# Designing a minibinder for a Streptomyces DUF6221 family protein

The target is a DUF6221 family protein from Streptomyces.

Target sequence: MDDLVQWLRAQLDEDERIAKAATPGPWRAHDTHLGQYGHAATVLSGEGNDTDLRAWLPSMSQEPWDEARNVWADAEHVAAHDPARVLREIDAKREIVEQHVPVGDGTVCLSYCHTRTPGEAQTWPCLTLRLLALPYADRPGYQDEWKPVKLYRAGTPGVIDYAEEAP

Starting binder: SSSITIEEDDDAYEATMEAQLEDGSPVTAISRMDKDDEDTSLDILDAESSELLRADEISQDDINRIAPLAAQIILRGRR

Folding the sequences together gives this model.
Amino acid sequence: MDDLVQWLRAQLDEDERIAKAATPGPWRAHDTHLGQYGHAATVLSGEGNDTDLRAWLPSMSQEPWDEARNVWADAEHVAAHDPARVLREIDAKREIVEQHVPVGDGTVCLSYCHTRTPGEAQTWPCLTLRLLALPYADRPGYQDEWKPVKLYRAGTPGVIDYAEEAP
Amino acid sequence: SSSITIEEDDDAYEATMEAQLEDGSPVTAISRMDKDDEDTSLDILDAESSELLRADEISQDDINRIAPLAAQIILRGRR
Repeated sequence: MDDLVQWLRAQLDEDERIAKAATPGPWRAHDTHLGQYGHAATVLSGEGNDTDLRAWLPSMSQEPWDEARNVWADAEHVAAHDPARVLREIDAKREIVEQHVPVGDGTVCLSYCHTRTPGEAQTWPCLTLRLLALPYADRPGYQDEWKPVKLYRAGTPGVIDYAEEAP
Repeated sequence: SSSITIEEDDDAYEATMEAQLEDGSPVTAISRMDKDDEDTSLDILDAESSELLRADEISQDDINRIAPLAAQIILRGRR
């Protein structure tokens, strides 16, 4: 139980270490023209005189971006997940973790997490914590029992329920 | 060793870089960036004749090796 939160905090610490060591954001995608030789999708940091190249994603085409290669989309994705954005996301995730703490005998979550049954106490670790950990499911030490289980309700628009334990 | 020259006029920055094709042929890469919209361009010249190498006269491998260096120089040189 406490293993999920300790493990999740370690993942956030590692992401923070990586992001703080990198060139600060924000980053942006840039269509770098090469005259007759085509253009490249690049990722830039800084502005004005401080602009610098973070990544080069060359295109061999003078045509509009090659959809099969997704080169422009790759540059946009990289730039959108720059270190400054990652650090803000980490800070928000830590705030959420701090609000979802065990109370009583350690089996109940303090926060008002989503439940299927109004008025029932939230179990701890709660669905919110399990969802925060889910993006890291490929990392060493993730335990499959932490996964939330989706339950779908037919005919109920926009409502998705989750089981408290994986199947 | 490479020779790099950066010049500035009213409308643009221009960087000149010496380079070689894979076969050893010397070339001059000239990159330019407009000040107002940061639009860029690249010309690669045969260093001996000063003739512009057309896109069909230079391999993609040579372009992909030279172009990132020329672009980085012009982006950094305006600092």

All structures and outcomes here are computed predictions, not laboratory measurements.

## The binder's fourth strand, loop and tail

What happens with glutamine in place of the binder's Thr40 and histidine in place of Arg79?

Prediction: Binding is about level with the baseline, the starting design, which stays. In the fourth strand, Gln40 trades a hydrogen bond to the target's His33 backbone for contact with its Leu34. At the tail, His79 gives up a salt bridge to the target's Asp52 and bonds to its Asn49 backbone. Gains may offset losses.

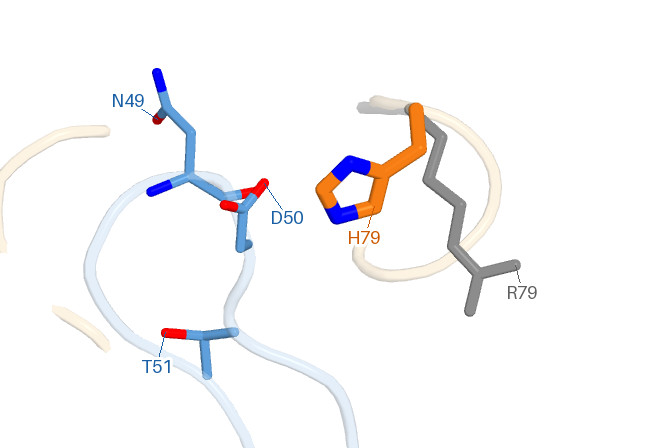
Histidine in place of Arg79 near target Asn49, Asp50 and Thr51, with the old binder overlaid on the new pose (old side chain gray, new orange, target blue). These views use one predicted model apiece and draw its polar contacts as dashes; a bond that most other predictions lack is treated as absent in the text.

What about valine in place of Asp39, histidine in place of Thr40 and alanine in place of the binder's Leu53?

Prediction: The variant ties with the baseline. Both strand positions lose their hydrogen bonds to the target's His33, which therefore seem dispensable here. In the loop, Ala53 still bonds to the target's Tyr37 through its backbone, which needs no particular side chain.

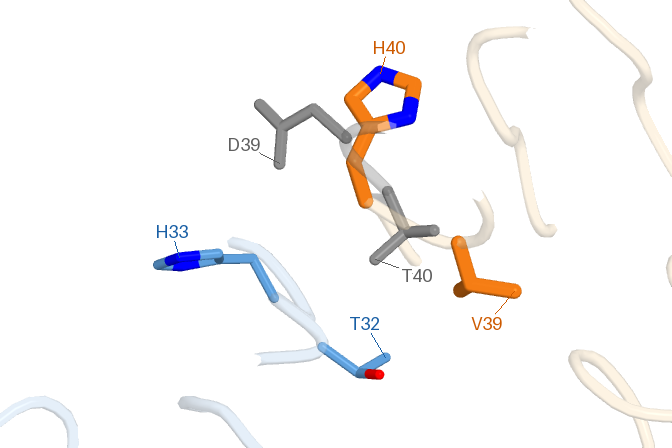
Valine in place of Asp39 and histidine in place of Thr40, beside target Thr32 and His33.

How does glutamine in place of Ile58 fare?

Prediction: Binding is far weaker, and the model cannot place the binder reliably. This loop isoleucine rests against the target's Tyr37 ring. Losing that nonpolar contact may contribute, but without a trustworthy structure the cause is uncertain.

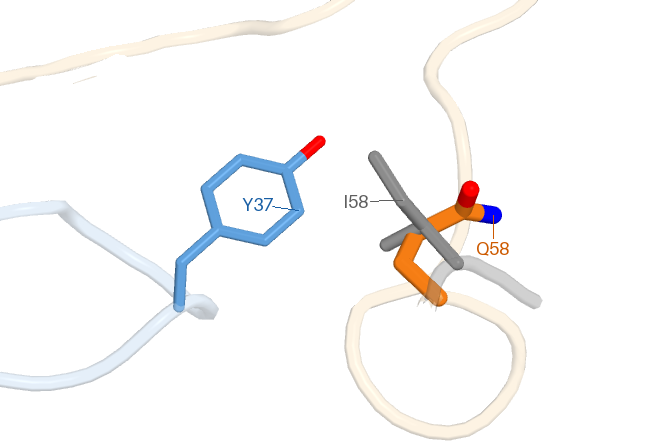
Glutamine in place of Ile58, with target Tyr37.

What follows from threonine in place of Glu38, methionine in place of Arg54 and lysine in place of Ile58?

Prediction: Binding is essentially unchanged. Neither Met54 nor Lys58 holds a lasting contact, while Thr38, replacing a marginal glutamate, hydrogen-bonds to the target's His30 and meets its Leu44 and Thr51. These gains may compensate, or lysine's long carbon chain may suit the loop better than glutamine. Either way, Ile58 is not always required.

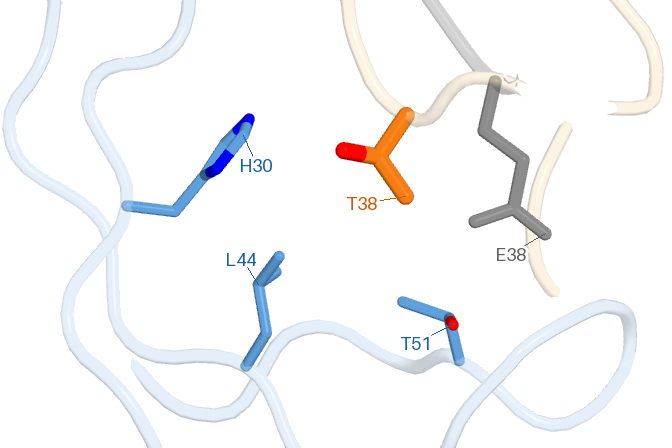
Threonine in place of Glu38 near target His30, Leu44 and Thr51, with the old binder overlaid on the new pose.

And asparagine in place of Arg79?

Prediction: The variant keeps pace with the baseline. The short, neutral side chain loses the salt bridge to the target's Asp52 and only brushes its Asn49 and Asp50. That terminal charge pair apparently adds little.

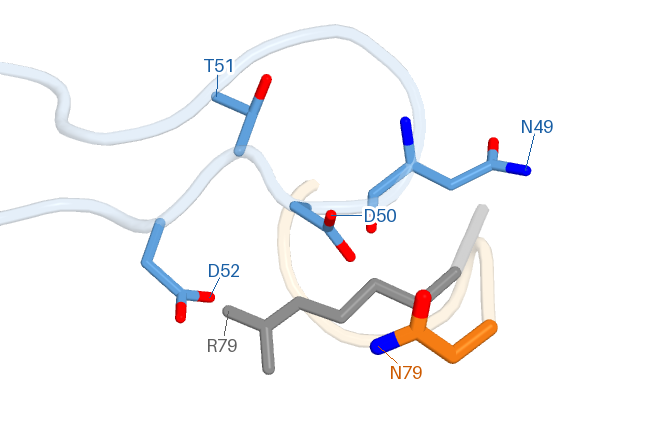
Asparagine in place of Arg79, beside target Asn49, Asp50, Thr51 and Asp52.

## The face of the binder's helix

What does phenylalanine in place of Gln60 do?

Prediction: Binding is stronger, and this variant becomes the baseline. Near the start of the helix, glutamine meets only the target's Met60, whereas the ring also covers its Pro58. The binder's Asn64 gains a hydrogen bond to the target's Trp56. An aromatic ring probably suits the nonpolar proline and methionine better than an amide does.

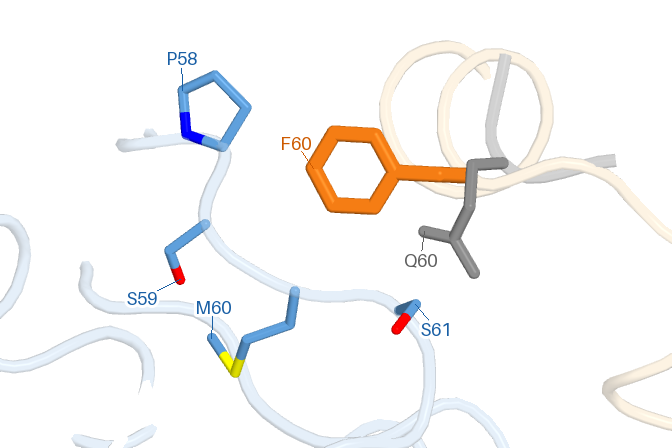
Phenylalanine in place of Gln60, with target Pro58, Ser59, Met60 and Ser61.

What about arginine in place of Pro68 and phenylalanine in place of Ala71?

Prediction: The variant comes out ahead, and both edits join the baseline. Ala71 hardly reaches the target's Trp56, but Phe71 nestles among its His30, Thr32, Thr42, Leu44, Leu53 and Trp56. Arg68 lies against that tryptophan, as proline did. Filling this pocket is a plausible cause, though removing a helix proline could also help.

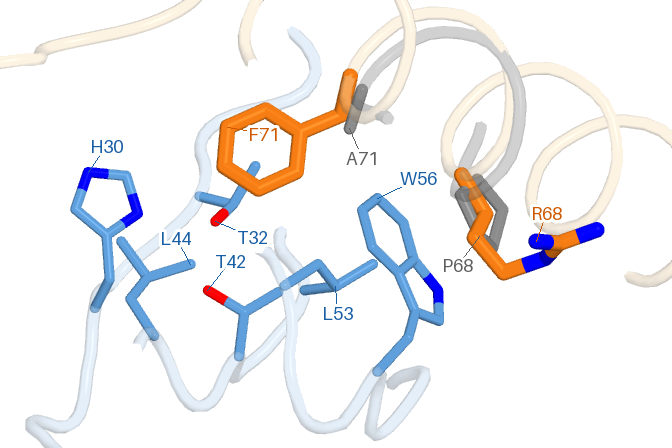
Arginine in place of Pro68 and phenylalanine in place of Ala71, with target His30, Thr32, Thr42, Leu44, Leu53 and Trp56.

How do asparagine in place of Arg54 and tryptophan in place of Phe71 compare?

Prediction: Binding is weaker, so the baseline stays. Position 54 remains at the fringe of the interface, while Trp71 loses the target's Thr42 and Leu44. The larger ring may not seat as deeply, although the paired edits leave the cause open.

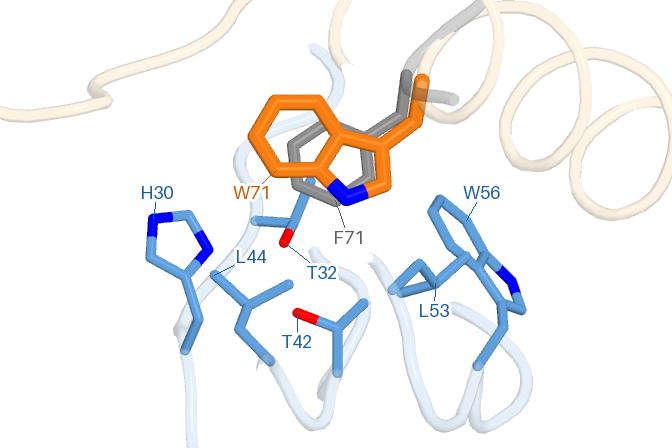
Tryptophan in place of Phe71, among target His30, Thr32, Thr42, Leu44, Leu53 and Trp56.

## Where strand, loop and helix meet the target

What happens with alanine in place of Ser41?

Prediction: The variant falls behind. Serine only grazes the target's His33 and Gly35, and alanine makes no lasting contact. Yet the binder's neighboring Glu38, Asp39 and Thr40 lose hydrogen bonds to the target's His30 and His33. Since some of those bonds were expendable earlier, serine may matter by positioning the strand as a whole.

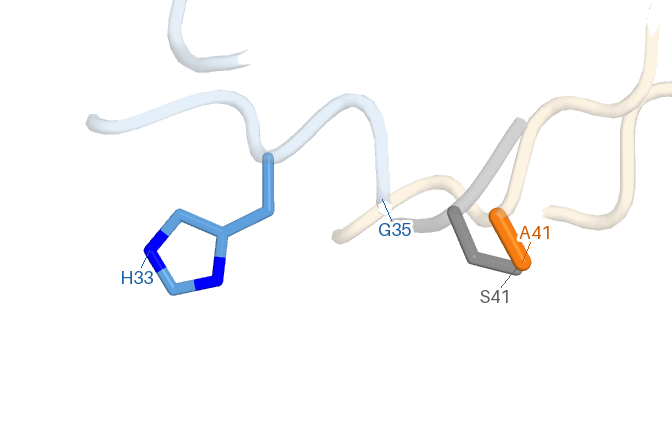
Alanine in place of Ser41, near target His33 and Gly35.

What about arginine in place of Leu52, proline in place of Arg68 and serine in place of Leu75?

Prediction: Binding is weaker than the baseline's. Arg52 stays peripheral, and Pro68 still meets the target's Trp56. Ser75 exchanges leucine's contacts with the target's Thr51, Asp52 and Leu53 for a hydrogen bond to its Asn49 backbone. Lost nonpolar contact or a proline-strained helix could each be responsible.

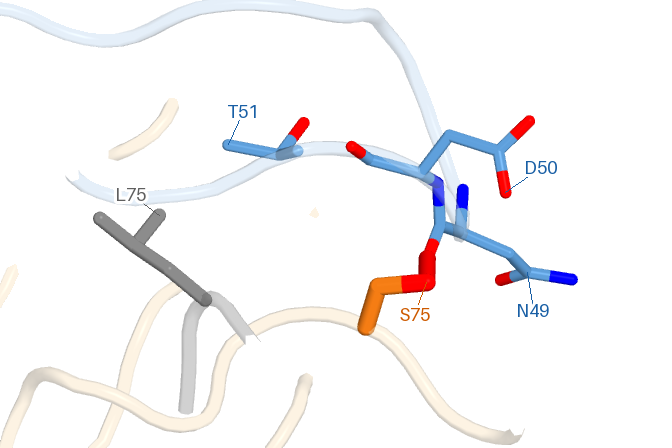
Serine in place of Leu75 near target Asn49, Asp50 and Thr51, with the old binder overlaid on the new pose.

What follows from serine in place of Ile44, arginine in place of Ile58 and serine in place of Phe71?

Prediction: The variant lands far behind, with no dependable bound structure. The isoleucines lie against the target's Tyr37 and the phenylalanine fills the pocket beside its Trp56. Making both sites polar probably removes too much hydrophobic contact, though no single edit can be blamed.

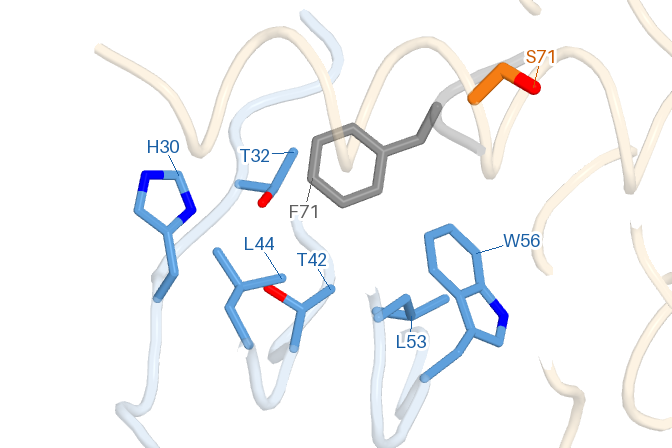
Serine in place of Phe71, with target His30, Thr32, Thr42, Leu44, Leu53 and Trp56.

How does tyrosine in place of Asn64 fare?

Prediction: Binding is weaker. Tyrosine keeps this helix position's contact with the target's Pro58 but loses the hydrogen bond to its Trp56, and the binder's Phe71 slips away from the target's His30. A compact polar side chain seems to fit better here.

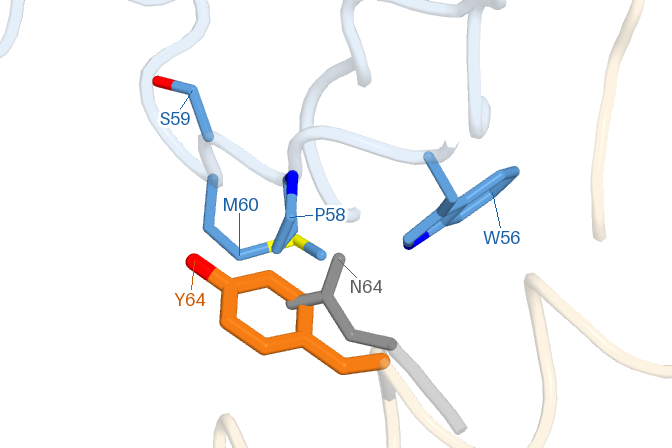
Tyrosine in place of Asn64, beside target Trp56, Pro58, Ser59 and Met60.

And isoleucine in place of Leu52?

Prediction: Nothing changes appreciably, and the baseline stays. These similar nonpolar residues both just skim the target's Gln36 and Tyr37 from the loop.

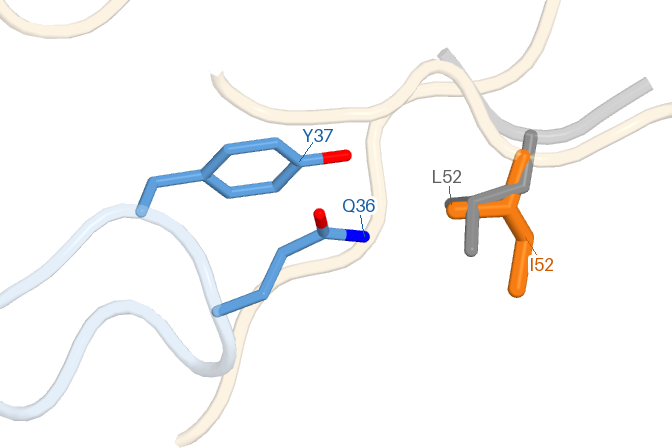
Isoleucine in place of Leu52, near target Gln36 and Tyr37.

## The binder's strands and the end of its helix

What do glutamate in place of Thr40, isoleucine in place of Leu52 and valine in place of Gln72 do?

Prediction: The variant draws level with the baseline. Glu40 keeps the bond to the target's His33 backbone and adds one to its His30, which the binder's Phe71 no longer touches. Ile52 stays marginal, and Val72 meets the target's Leu53 as glutamine did. The extra hydrogen bond brings no net benefit.

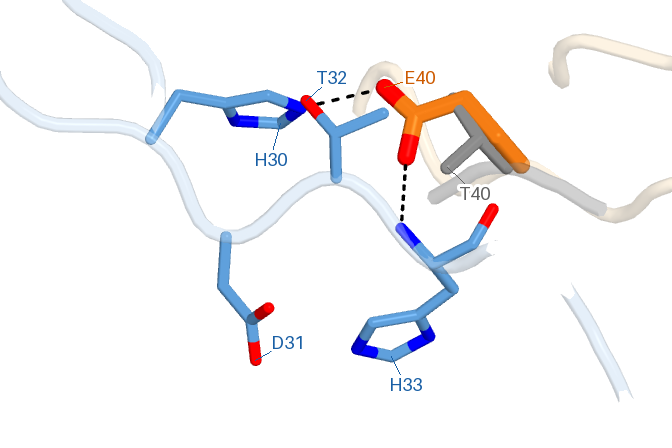
Glutamate in place of Thr40, with target His30, Asp31, Thr32 and His33.

What about arginine in place of Tyr13 and tryptophan in place of Phe71?

Prediction: Binding is weaker. In the second strand, Arg13 loses a faint contact with the target's Asn49. Trp71 reaches the target's Leu34 but leaves its His30, Thr42, Leu44 and Leu53. This again suggests a ring too large for the pocket, although tryptophan is not tested alone.

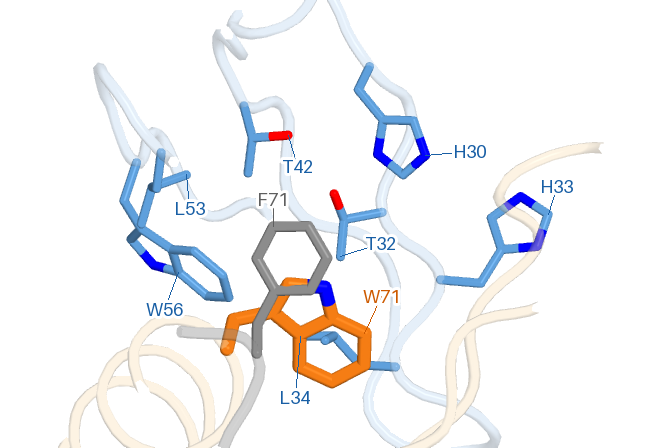
Tryptophan in place of Phe71, among target His30, Thr32, His33, Leu34, Thr42, Leu53 and Trp56.

What happens with arginine in place of Ser41, asparagine in place of Asp43 and tyrosine in place of Arg79?

Prediction: The variant trails the baseline. Arg41 and Asn43 remain marginal, and Tyr79 swaps the salt bridge to the target's Asp52 for a hydrogen bond to its Asn49. That bridge was dispensable before, so losing Ser41 is a reasonable but unproven explanation.

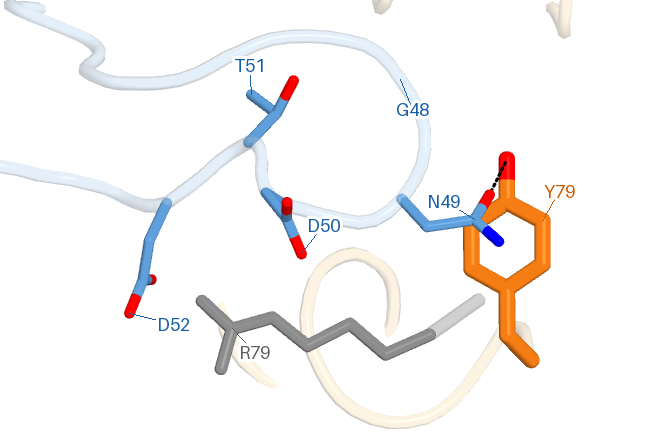
Tyrosine in place of Arg79, beside target Gly48, Asn49, Asp50, Thr51 and Asp52.

How do phenylalanine in place of Ile6, phenylalanine in place of Leu42 and isoleucine in place of Gln72 fare?

Prediction: The variant comes out ahead and becomes the baseline. Position 6, in the first strand, stays clear of the target. Phe42 meets the target's Leu34 and Tyr37, and Ile72 its Leu53, just as their predecessors did. A closer nonpolar fit is possible, but the contacts do not explain the gain.

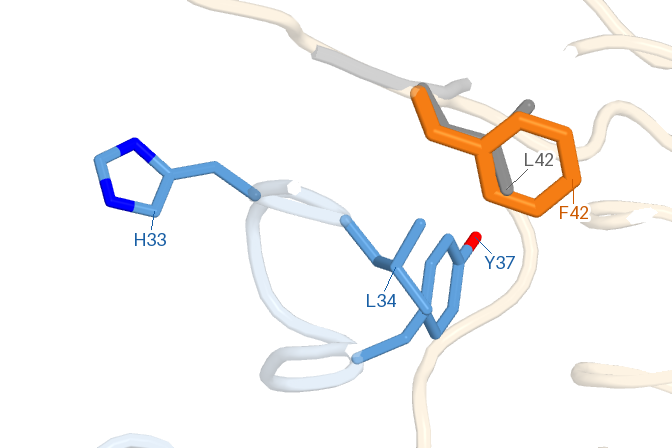
Phenylalanine in place of Leu42, with target His33, Leu34 and Tyr37.

## What this target wants from a binder

The best design is this last baseline, carrying Phe6, Phe42, Phe60, Arg68, Phe71 and Ile72. Its modelled interface is confident, and its predicted binding is far stronger than at the start.

Final binder: SSSITFEEDDDAYEATMEAQLEDGSPVTAISRMDKDDEDTSFDILDAESSELLRADEISFDDINRIARLAFIIILRGRR

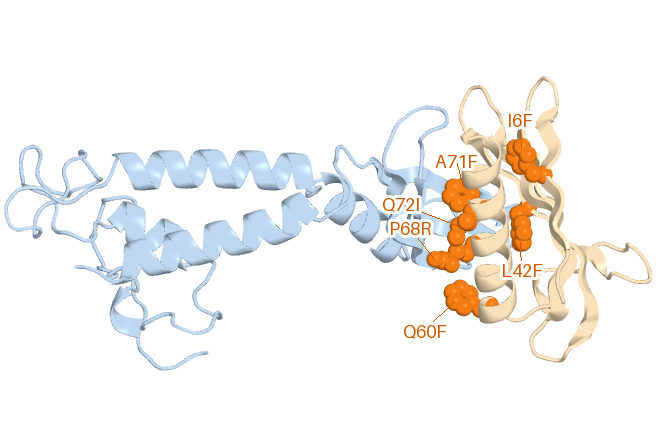
The final complex, with the target pale blue, the binder pale orange and side chains that differ from the start as orange spheres.

The predictions favor nonpolar coverage of three target patches. Around the target's Tyr37, the binder supplies Phe42, Ile44, Ala55, Ile58 and Ile63, with backbone hydrogen bonds from positions 44, 53 and 55. Around the target's Trp56 and Leu53, it supplies Ala67, Arg68, Phe71, Ile72 and Leu75. Over the target's Pro58 and Met60 lies Phe60, the only edit shown to help on its own.

The predictions also favor keeping small polar residues at binder positions 41 and 64, serine and asparagine respectively. Positions 39, 40 and 79 tolerate change in several variants, and extra hydrogen bonds alone are no guarantee of a gain. The edits to avoid are glutamine at 58, alanine at 41, tyrosine at 64, probably tryptophan at 71, and polar replacements in the Tyr37 and Trp56 patches together.